A nanobody against an HTH cro/C1-type domain-containing protein

The target is an HTH cro/C1-type domain-containing protein from Burkholderiales.

Target sequence: MKNADDTAEYIKNANKMLDAVIAKLGLKNDAALSRRLEVAPPVISKIRHGRLRVGASILISLHETSNFSIAELKSFF

Starting nanobody, numbered sequentially along the chain: QVKLQESGGGLVQPGGSLRLSCASSVPISIFDYMGWYRQAPGKQRELVAGIDSDGNTMYADSVKGRFTISRDDAKNTVFLQMNSLTTEDTAVYYCNALRFLLDDYAQYWGQGTQVTVSS

Predicted complex (target, then binder):
């Protein structure tokens, strides 16, 4: 990570991506997203707080559940 | 290779109790979180209960106060004590484990055990 502004921007963009998926799927909150993705709740929480980067596993899971393309998901960054 | 095997399911009357076990082929101390999910016919698989490596627990609202998740690291096993069962608890119950990697995560699933609550 190059500096604090780049890190904060990355986290903000990751949160925007998660919010967009939640909105597209008509979900109520992160708990509902975790259930839809069939991932343990800590995965979403860590991404929201910048403690886990948006990696291949979550991108594939979001793509498969939301029908956002990988390109669309990556465009948040 | 990580393997999770559930046991303890079966047929039980409403109001009854069951205890599910999830045996791991590896020390459960390597997992950051473990949990129980369930899937009833025609429904999406849902988280029932979870436990982290520090022993902190979480429960779905529908089971809070009736179900208790626990772990025994010496036995490489996670348990789900299910009390005051109702027909709404009928489902296949799956054990799940989560391990965080550097920039990703891995999840592992058991094969499931059937719980049927019926008079």
């Amino acid at each position: 990570m190059k500096n604090a502004d780049d890190t904060a921007e990355y986290i903000k963009n990751a949160n925007k991506m998660l919010d967009a998926v939640i909105a597209k799927l008509g979900l109520k909150n992160d708990a509902a997203l975790s259930r839809r993705l069939e991932v343990a709740p800590p995965v979403i929480s860590k991404i929201r707080h910048g403690r886990l980067r948006v990696g291949a596993s979550i991108l594939i899971s979001l793509h498969e559940t939301s029908n956002f393309s990988i390109a669309e998901l990556k465009s948040f960054f | 290779q990580v393997k999770l095997q559930e046991s303890g399911g079966g047929l039980v009357q409403p109001g009854g109790s069951l205890r599910l076990s999830c045996a791991s082929s590896v020390p459960i101390s390597i997992f950051d979180y473990m949990g129980w999910y369930r899937q009833a016919p025609g429904k999406q698989r849902e988280l029932v209960a979870g436990i982290d490596s520090d022993g902190n627990t979480m429960y779905a609202d529908s089971v809070k106060g009736r179900f208790t998740i626990s772990r025994d690291d010496a036995k490489n096993t996670v348990f789900l004590q299910m009390n005051s069962l109702t027909t709404e608890d009928t489902a296949v119950y799956y054990c799940n484990a989560l391990r965080f990697l550097l920039d990703d995560y891995a999840q592992y699933w058991g094969q499931g055990t059937q719980v049927t609550v019926s008079s």

The structures and binding outcomes here are all predictions, with no measurements behind them.

Trial 1. With arginine in place of Tyr105 in CDR3, the nanobody is expected to be a much weaker binder than the starting design, which remains the reference. The tyrosine lies against the target's Val39, Val43, Ser57 and Ile58, a largely nonpolar patch. The arginine variant cannot be placed reliably, so its contacts are unknown, but a flexible, charged side chain is probably a poor substitute for a ring on such a surface.

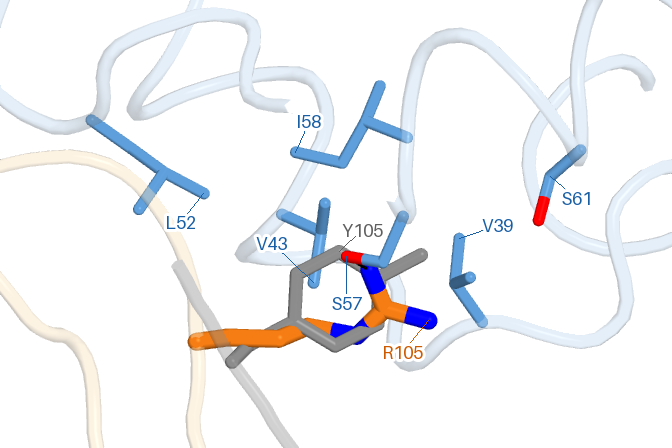
Arginine (orange, new) in place of Tyr105 (gray, old), with the target's Val39, Val43, Leu52, Ser57, Ile58 and Ser61 in blue. These views use one predicted model apiece and draw its polar contacts as dashes; a bond that most other predictions lack is treated as absent in the text.

Trial 2. Glutamine in place of Phe100, also in CDR3, makes the design less likely to bind, by the model. The phenyl ring rests on the target's Pro42, Val43, Lys46 and Leu52, all of which offer hydrocarbon surface, lysine through its long stem. No dependable arrangement emerges for the variant, whose polar amide presumably gains less from leaving water for this site. Phe100 stays.

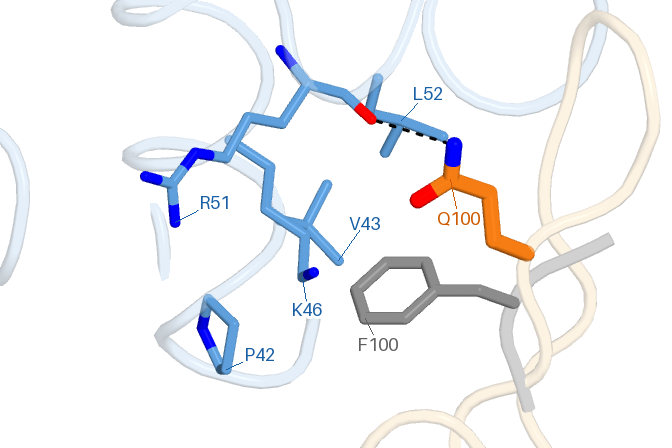
Glutamine in place of Phe100, with the target's Pro42, Val43, Lys46, Arg51 and Leu52.

Trial 3. Asparagine in place of Asp103 in CDR3 is expected to give a stronger binder, and this design becomes the reference. Both side chains only brush the target's loop residues Leu52, Arg53 and Gly55. The change removes a negative charge while keeping nearly the same shape. An amide may be easier to shield from water, but the contacts do not explain the gain, and the nearby arginine might have seemed to favor the acid.

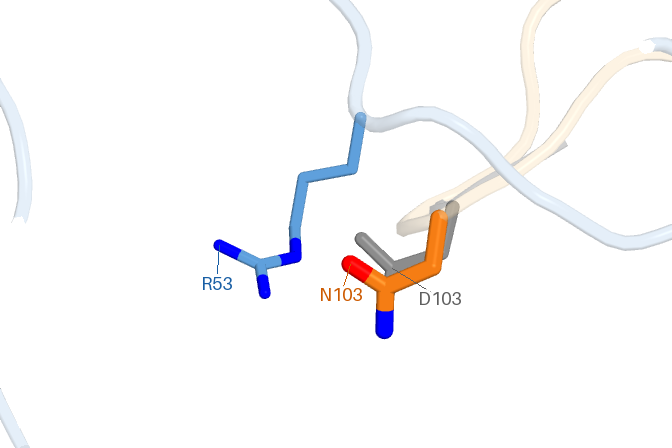
Asparagine in place of Asp103, beside the target's Arg53.

Trial 4. Aspartate in place of the nanobody's Gly55, in CDR2, leaves predicted binding about the same. Neither residue keeps any lasting contact with the target, which may be why the added side chain and charge matter so little. The reference retains glycine.

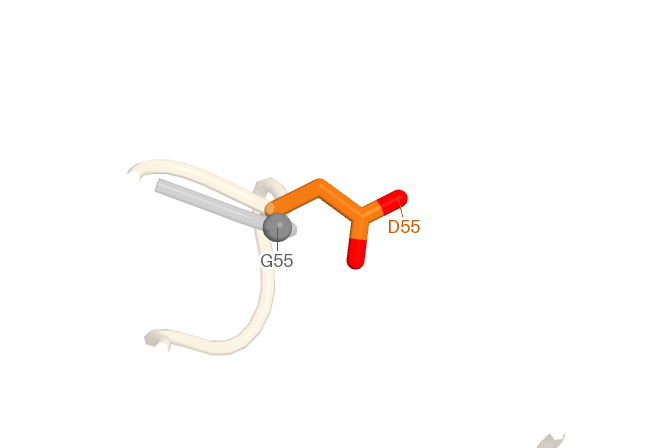
Aspartate in place of the nanobody's Gly55, with no target residue near enough to draw.

Trial 5. With isoleucine in place of Met58 in CDR2, a weaker binder is expected, and the change is set aside. Each residue just grazes the target's Pro41. Elsewhere, the backbone of the nanobody's Tyr105 loses a hydrogen bond to the target's Ser57. The stiffer, branched side chain may alter how the nanobody sits, although the local contacts do not show how.

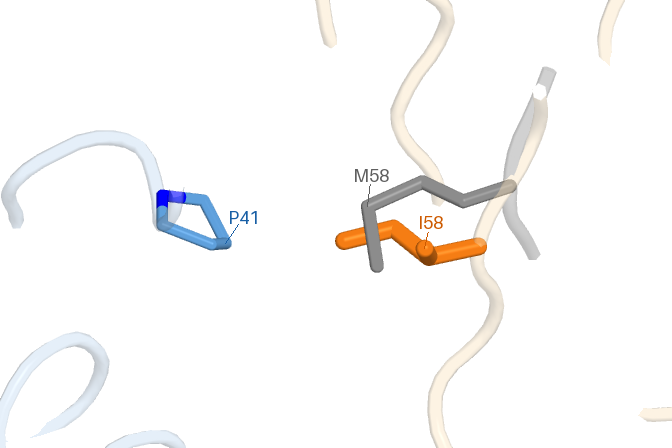
Isoleucine in place of Met58, near the target's Pro41.

Trial 6. Tryptophan in place of Phe100 makes binding much less likely, by the model. The variant has no trustworthy placement to compare with phenylalanine's fit against the target's Pro42, Val43, Lys46 and Leu52. Aromatic character alone is evidently not enough, and the larger indole may exceed the room available. The reference is unchanged.

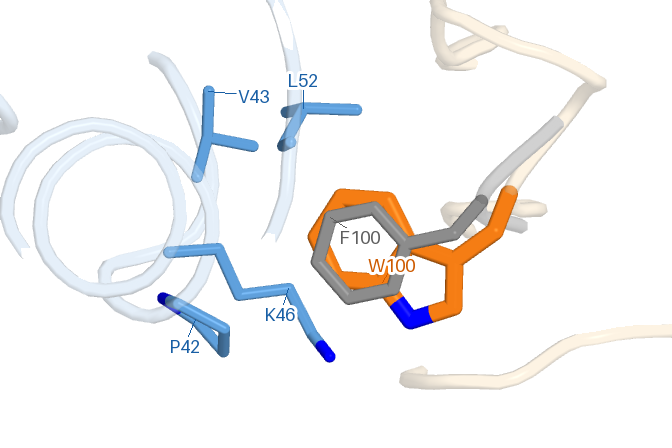
Tryptophan in place of Phe100, among the target's Pro42, Val43, Lys46 and Leu52.

Trial 7. A design with arginine in place of Tyr33, in CDR1, is expected to be a far weaker binder. In the reference the tyrosine covers the target's Ala40 and Pro42, whereas the variant's position on the target is uncertain. Aromatic rings stack well against proline, and neither target residue offers a countercharge for arginine, which plausibly accounts for the loss. Tyr33 is kept.

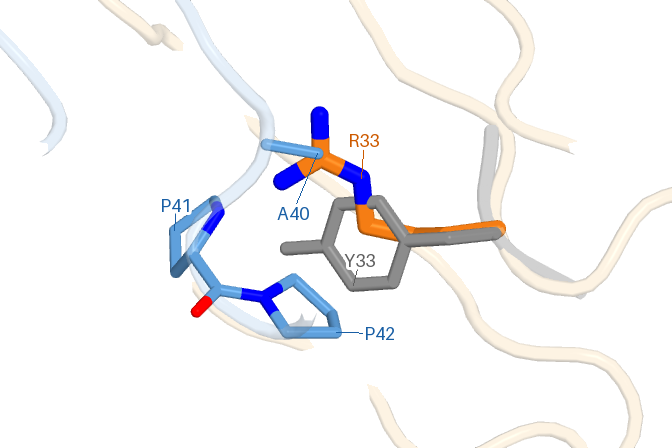
Arginine in place of Tyr33, laid onto the earlier design's pose, with the target's Ala40, Pro41 and Pro42.

Trial 8. Glutamate in place of Met58 makes the nanobody more likely to bind, by the model, and joins Asn103 in the reference. Like methionine and isoleucine, it makes only glancing contact with the target's Pro41, and no new salt bridge appears. The contacts leave the gain unexplained. One possibility is that this marginal position suits a well-hydrated acid, drawn from a distance toward the target's basic residues.

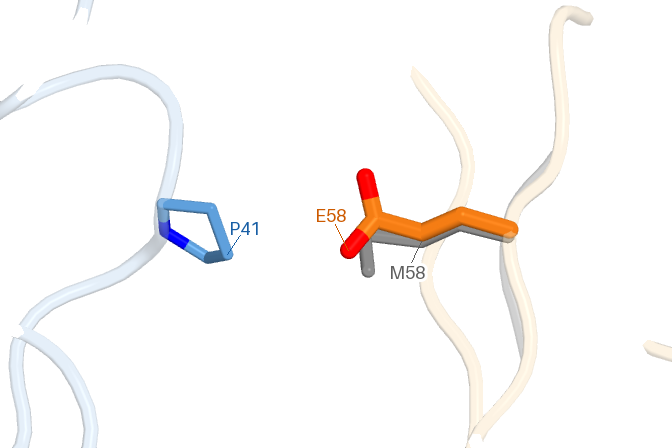
Glutamate in place of Met58, near the target's Pro41.

Trial 9. With tyrosine in place of Asp104 in CDR3, the design is expected to be a much weaker binder. The aspartate sits against the target's Ser57 and forms hydrogen bonds to both its backbone and its side chain. The model finds no reliable complex for the variant. A bulky phenol probably cannot reproduce the close polar fit of a short carboxylate, and Asp104 remains.

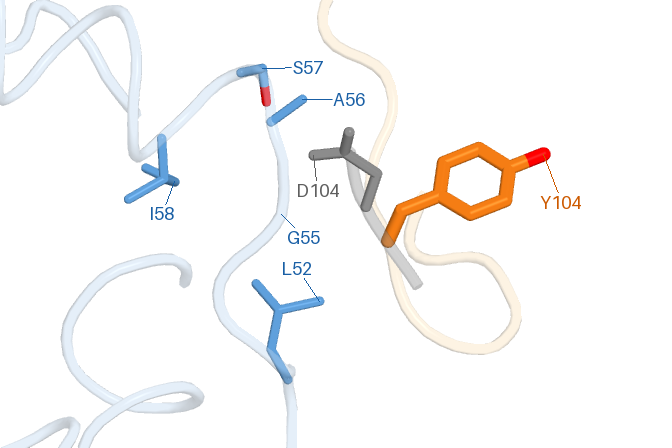
Tyrosine in place of Asp104, with the target's Leu52, Gly55, Ala56, Ser57 and Ile58.

Trial 10. Glycine in place of Phe100 leaves the nanobody far less likely to bind, by the model, and is not adopted. It removes the whole side chain that meets the target's Pro42, Val43, Lys46 and Leu52, and the binding geometry becomes uncertain. Lost nonpolar packing and a more flexible CDR3 could both contribute.

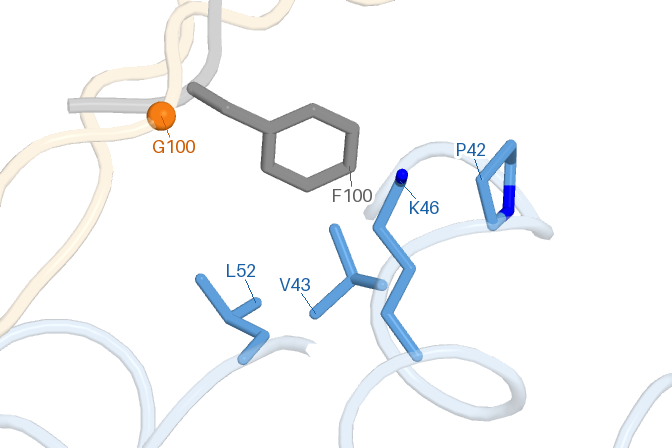
Glycine in place of Phe100, with the target's Pro42, Val43, Lys46 and Leu52.

Trial 11. With leucine in place of Phe100, the nanobody is expected to bind about as well as the reference. Leucine keeps the contacts with the target's Lys46 and Leu52 but gives up those with Pro42 and Val43. Set beside glutamine, tryptophan and glycine, it suggests that the site needs a hydrophobic group of moderate size, which need not be a ring. The reference keeps phenylalanine.

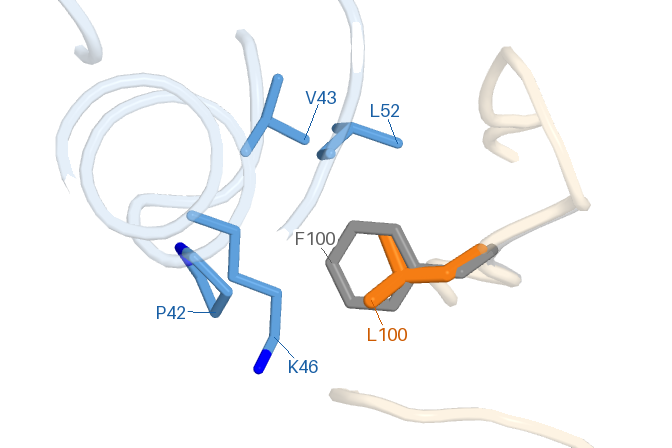
Leucine in place of Phe100, with the target's Pro42, Val43, Lys46 and Leu52.

Trial 12. Methionine in place of Asn96, at the base of CDR3, is expected to make a stronger binder, and is carried forward with Glu58 and Asn103. Old and new residues alike only skim the target's Ala40, while the nanobody's Leu98 loses its packing against that alanine. A nonpolar side chain may suit these surroundings better than an amide, or may support the loop differently, but the contacts give no clear reason.

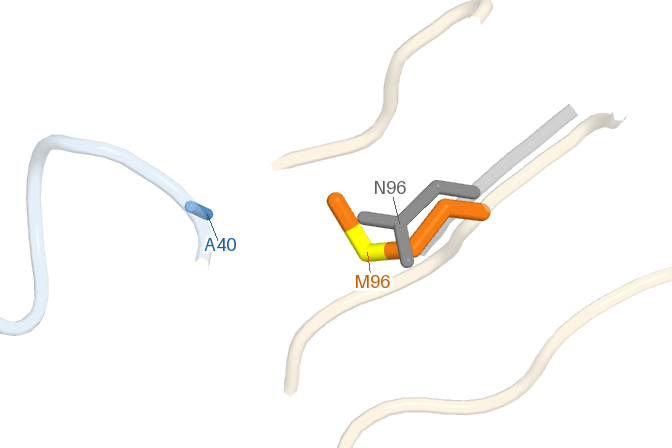
Methionine in place of Asn96, near the target's Ala40.

Trial 13. Tyrosine in place of Asp104, now in the design carrying Met96, makes binding much less likely, by the model. Here the aspartate lies against the target's Gly55 and Ser57, with hydrogen bonds to the Ser57 side chain and the backbone of Ala56 and Ser57. These last residues begin a helix, where free backbone NH groups typically welcome a carboxylate. Tyrosine merely grazes the target's Leu52. The nanobody's Phe100 loses the target's Leu52, and its Tyr105 exchanges Ser57 for Leu52. New packing of its Met96 and Leu98 on the target's Ala40 apparently cannot compensate, and the reference stands.

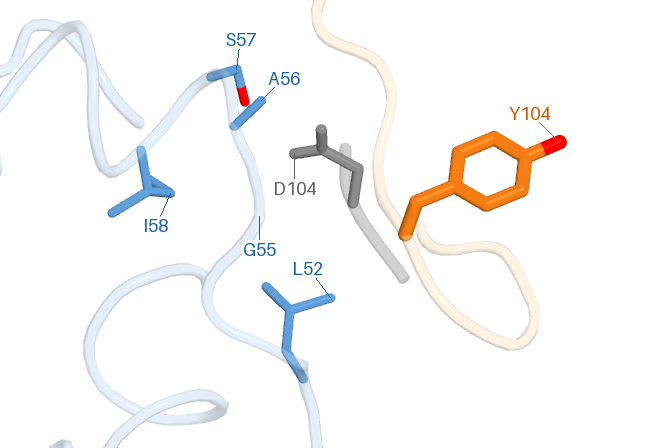
Tyrosine in place of Asp104, beside the target's Leu52 and Gly55 through Ile58.

Trial 14. Threonine in place of Leu101 in CDR3 makes no appreciable difference to expected binding. Leucine has only a light touch on the target's Leu52, and threonine has no persistent contact. Unlike its neighbor Phe100, this hydrophobic residue seems to contribute little to the interface. The change is not retained.

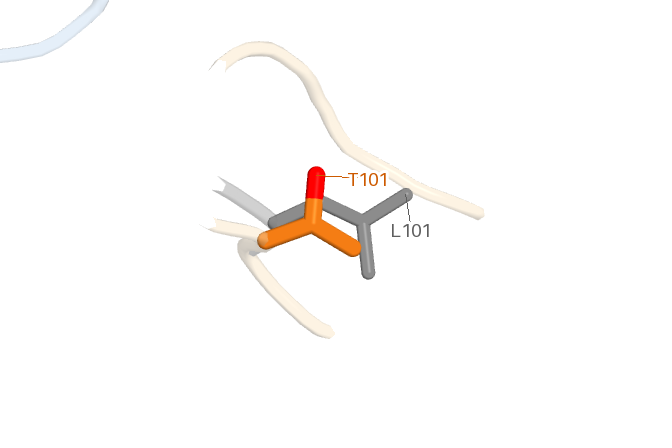
Threonine in place of Leu101, with no target residue close enough to show.

Trial 15. With aspartate in place of the nanobody's Gly55, this time alongside Glu58 and Met96, the design is about as likely to bind as the reference, by the model. The position again makes no steady contact with either residue in it. The nanobody's Met96 and Leu98 settle against the target's Ala40 without evident benefit, so added contact need not mean better predicted binding. Glycine stays.

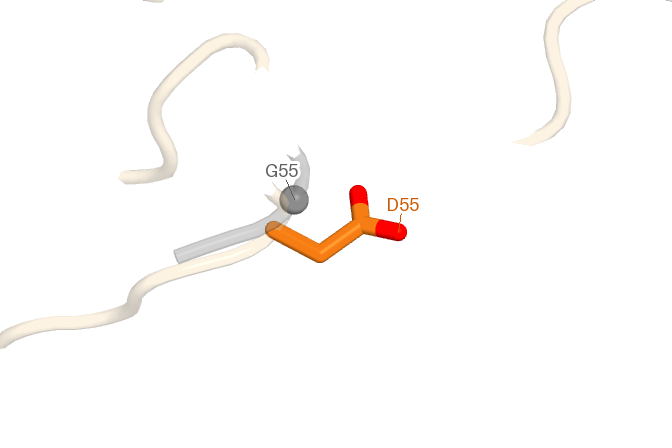
Aspartate in place of the nanobody's Gly55, with no target residue within drawing range.

Trial 16. Serine in place of Asp104 is expected to yield a far weaker binder, and is discarded. The hydrogen bonds to the target's Ala56 and Ser57 disappear, leaving only a faint contact with Leu52. The nanobody's Phe100 and Tyr105 also come away from the target's Leu52 and Ser57, respectively, although its Met96 gains packing on Ala40. Since small serine and large tyrosine both fare badly, the likely cause is loss of the carboxylate, which may also hold the surrounding loop in position.

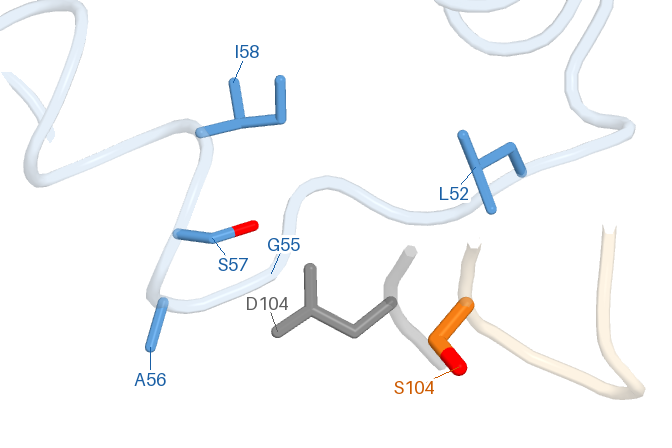
Serine in place of Asp104, with the target's Leu52, Gly55, Ala56, Ser57 and Ile58.

Trial 17. With lysine in place of Phe100, the model rates the nanobody much less likely to bind. Lysine holds none of the ring's contacts with the target's Pro42, Val43, Lys46 and Leu52, and the nanobody's Tyr105 trades the target's Val39 for Leu52. A charged amine is costly to bury on nonpolar surface and may also be repelled by the target's Lys46. Phenylalanine is retained.

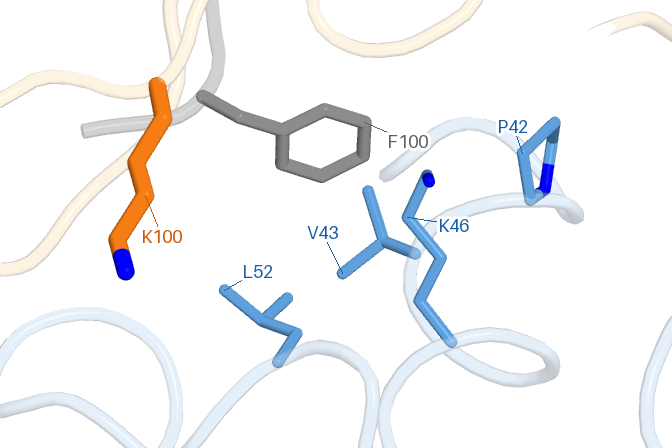
Lysine in place of Phe100, with the target's Pro42, Val43, Lys46 and Leu52.

Trial 18. Glutamine in place of Arg99 in CDR3 leaves expected binding essentially level. Neither side chain engages the target consistently, so the positive charge appears dispensable. The nanobody's Leu98 regains contact with the target's Ala40, again to no clear advantage, and the reference keeps arginine.

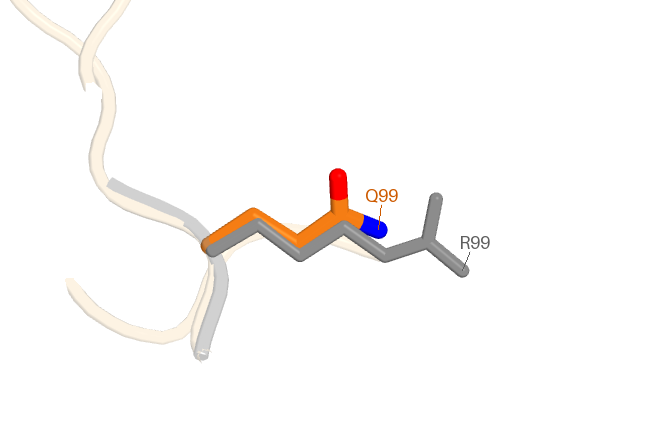
Glutamine in place of Arg99, with no target residue near enough to draw.

The best design overall is the one from trial 12, with glutamate in place of Met58, methionine in place of Asn96 and asparagine in place of Asp103. It is expected to be a much stronger binder than the starting nanobody, and its interface is modelled with confidence.

Final sequence: QVKLQESGGGLVQPGGSLRLSCASSVPISIFDYMGWYRQAPGKQRELVAGIDSDGNTEYADSVKGRFTISRDDAKNTVFLQMNSLTTEDTAVYYCMALRFLLNDYAQYWGQGTQVTVSS

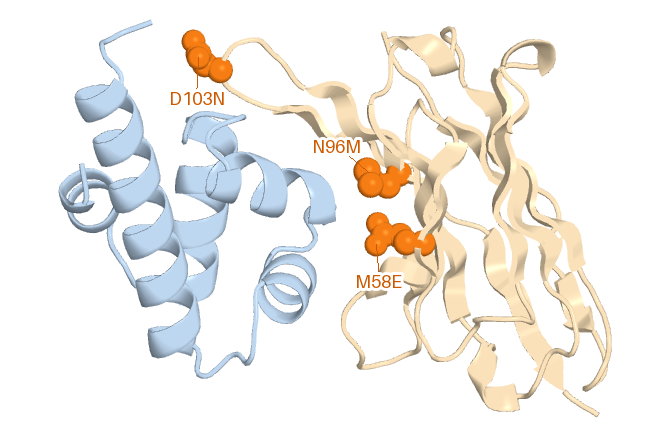
The whole final complex, with the target in pale blue, the nanobody in pale orange and the side chains that differ from the start as orange spheres.

For this target, the predictions favor a binder that combines nonpolar packing with a precise polar anchor. The packing comes from the nanobody's Tyr33 on the target's Ala40, Pro41 and Pro42, from Phe100 on Pro42, Val43, Lys46 and Leu52, and from Tyr105 on Val39, Val43, Ser57 and Ile58. Position 100 calls for a moderately sized hydrophobic side chain, either phenylalanine or leucine. Tyrosine is preferred at 33 and 105, though only arginine is compared with it. The anchor is the nanobody's Asp104, hydrogen-bonded to the start of the target helix at Ala56 and Ser57.

Other modelled contacts surround this core, their importance untested. The nanobody's Leu47 meets the target's Pro41, its Leu98 meets Pro42 and Val43, and its Gln107 forms hydrogen bonds to the backbone of Glu38 and Ala40. From the framework, Gln44 bonds to the backbone of the target's Arg36, and Arg45 forms a salt bridge with Glu38.

The predicted gains come at the margins, from the nanobody's Glu58, Met96 and Asn103, for reasons the contacts leave open, while the changes tried at its positions 55, 99 and 101 are neutral. The predictions thus favor preserving the core and varying its lightly touching neighbors. They disfavor arginine at 33 or 105, isoleucine at 58, a polar, charged, oversized or absent side chain at 100, and loss of the carboxylate at 104.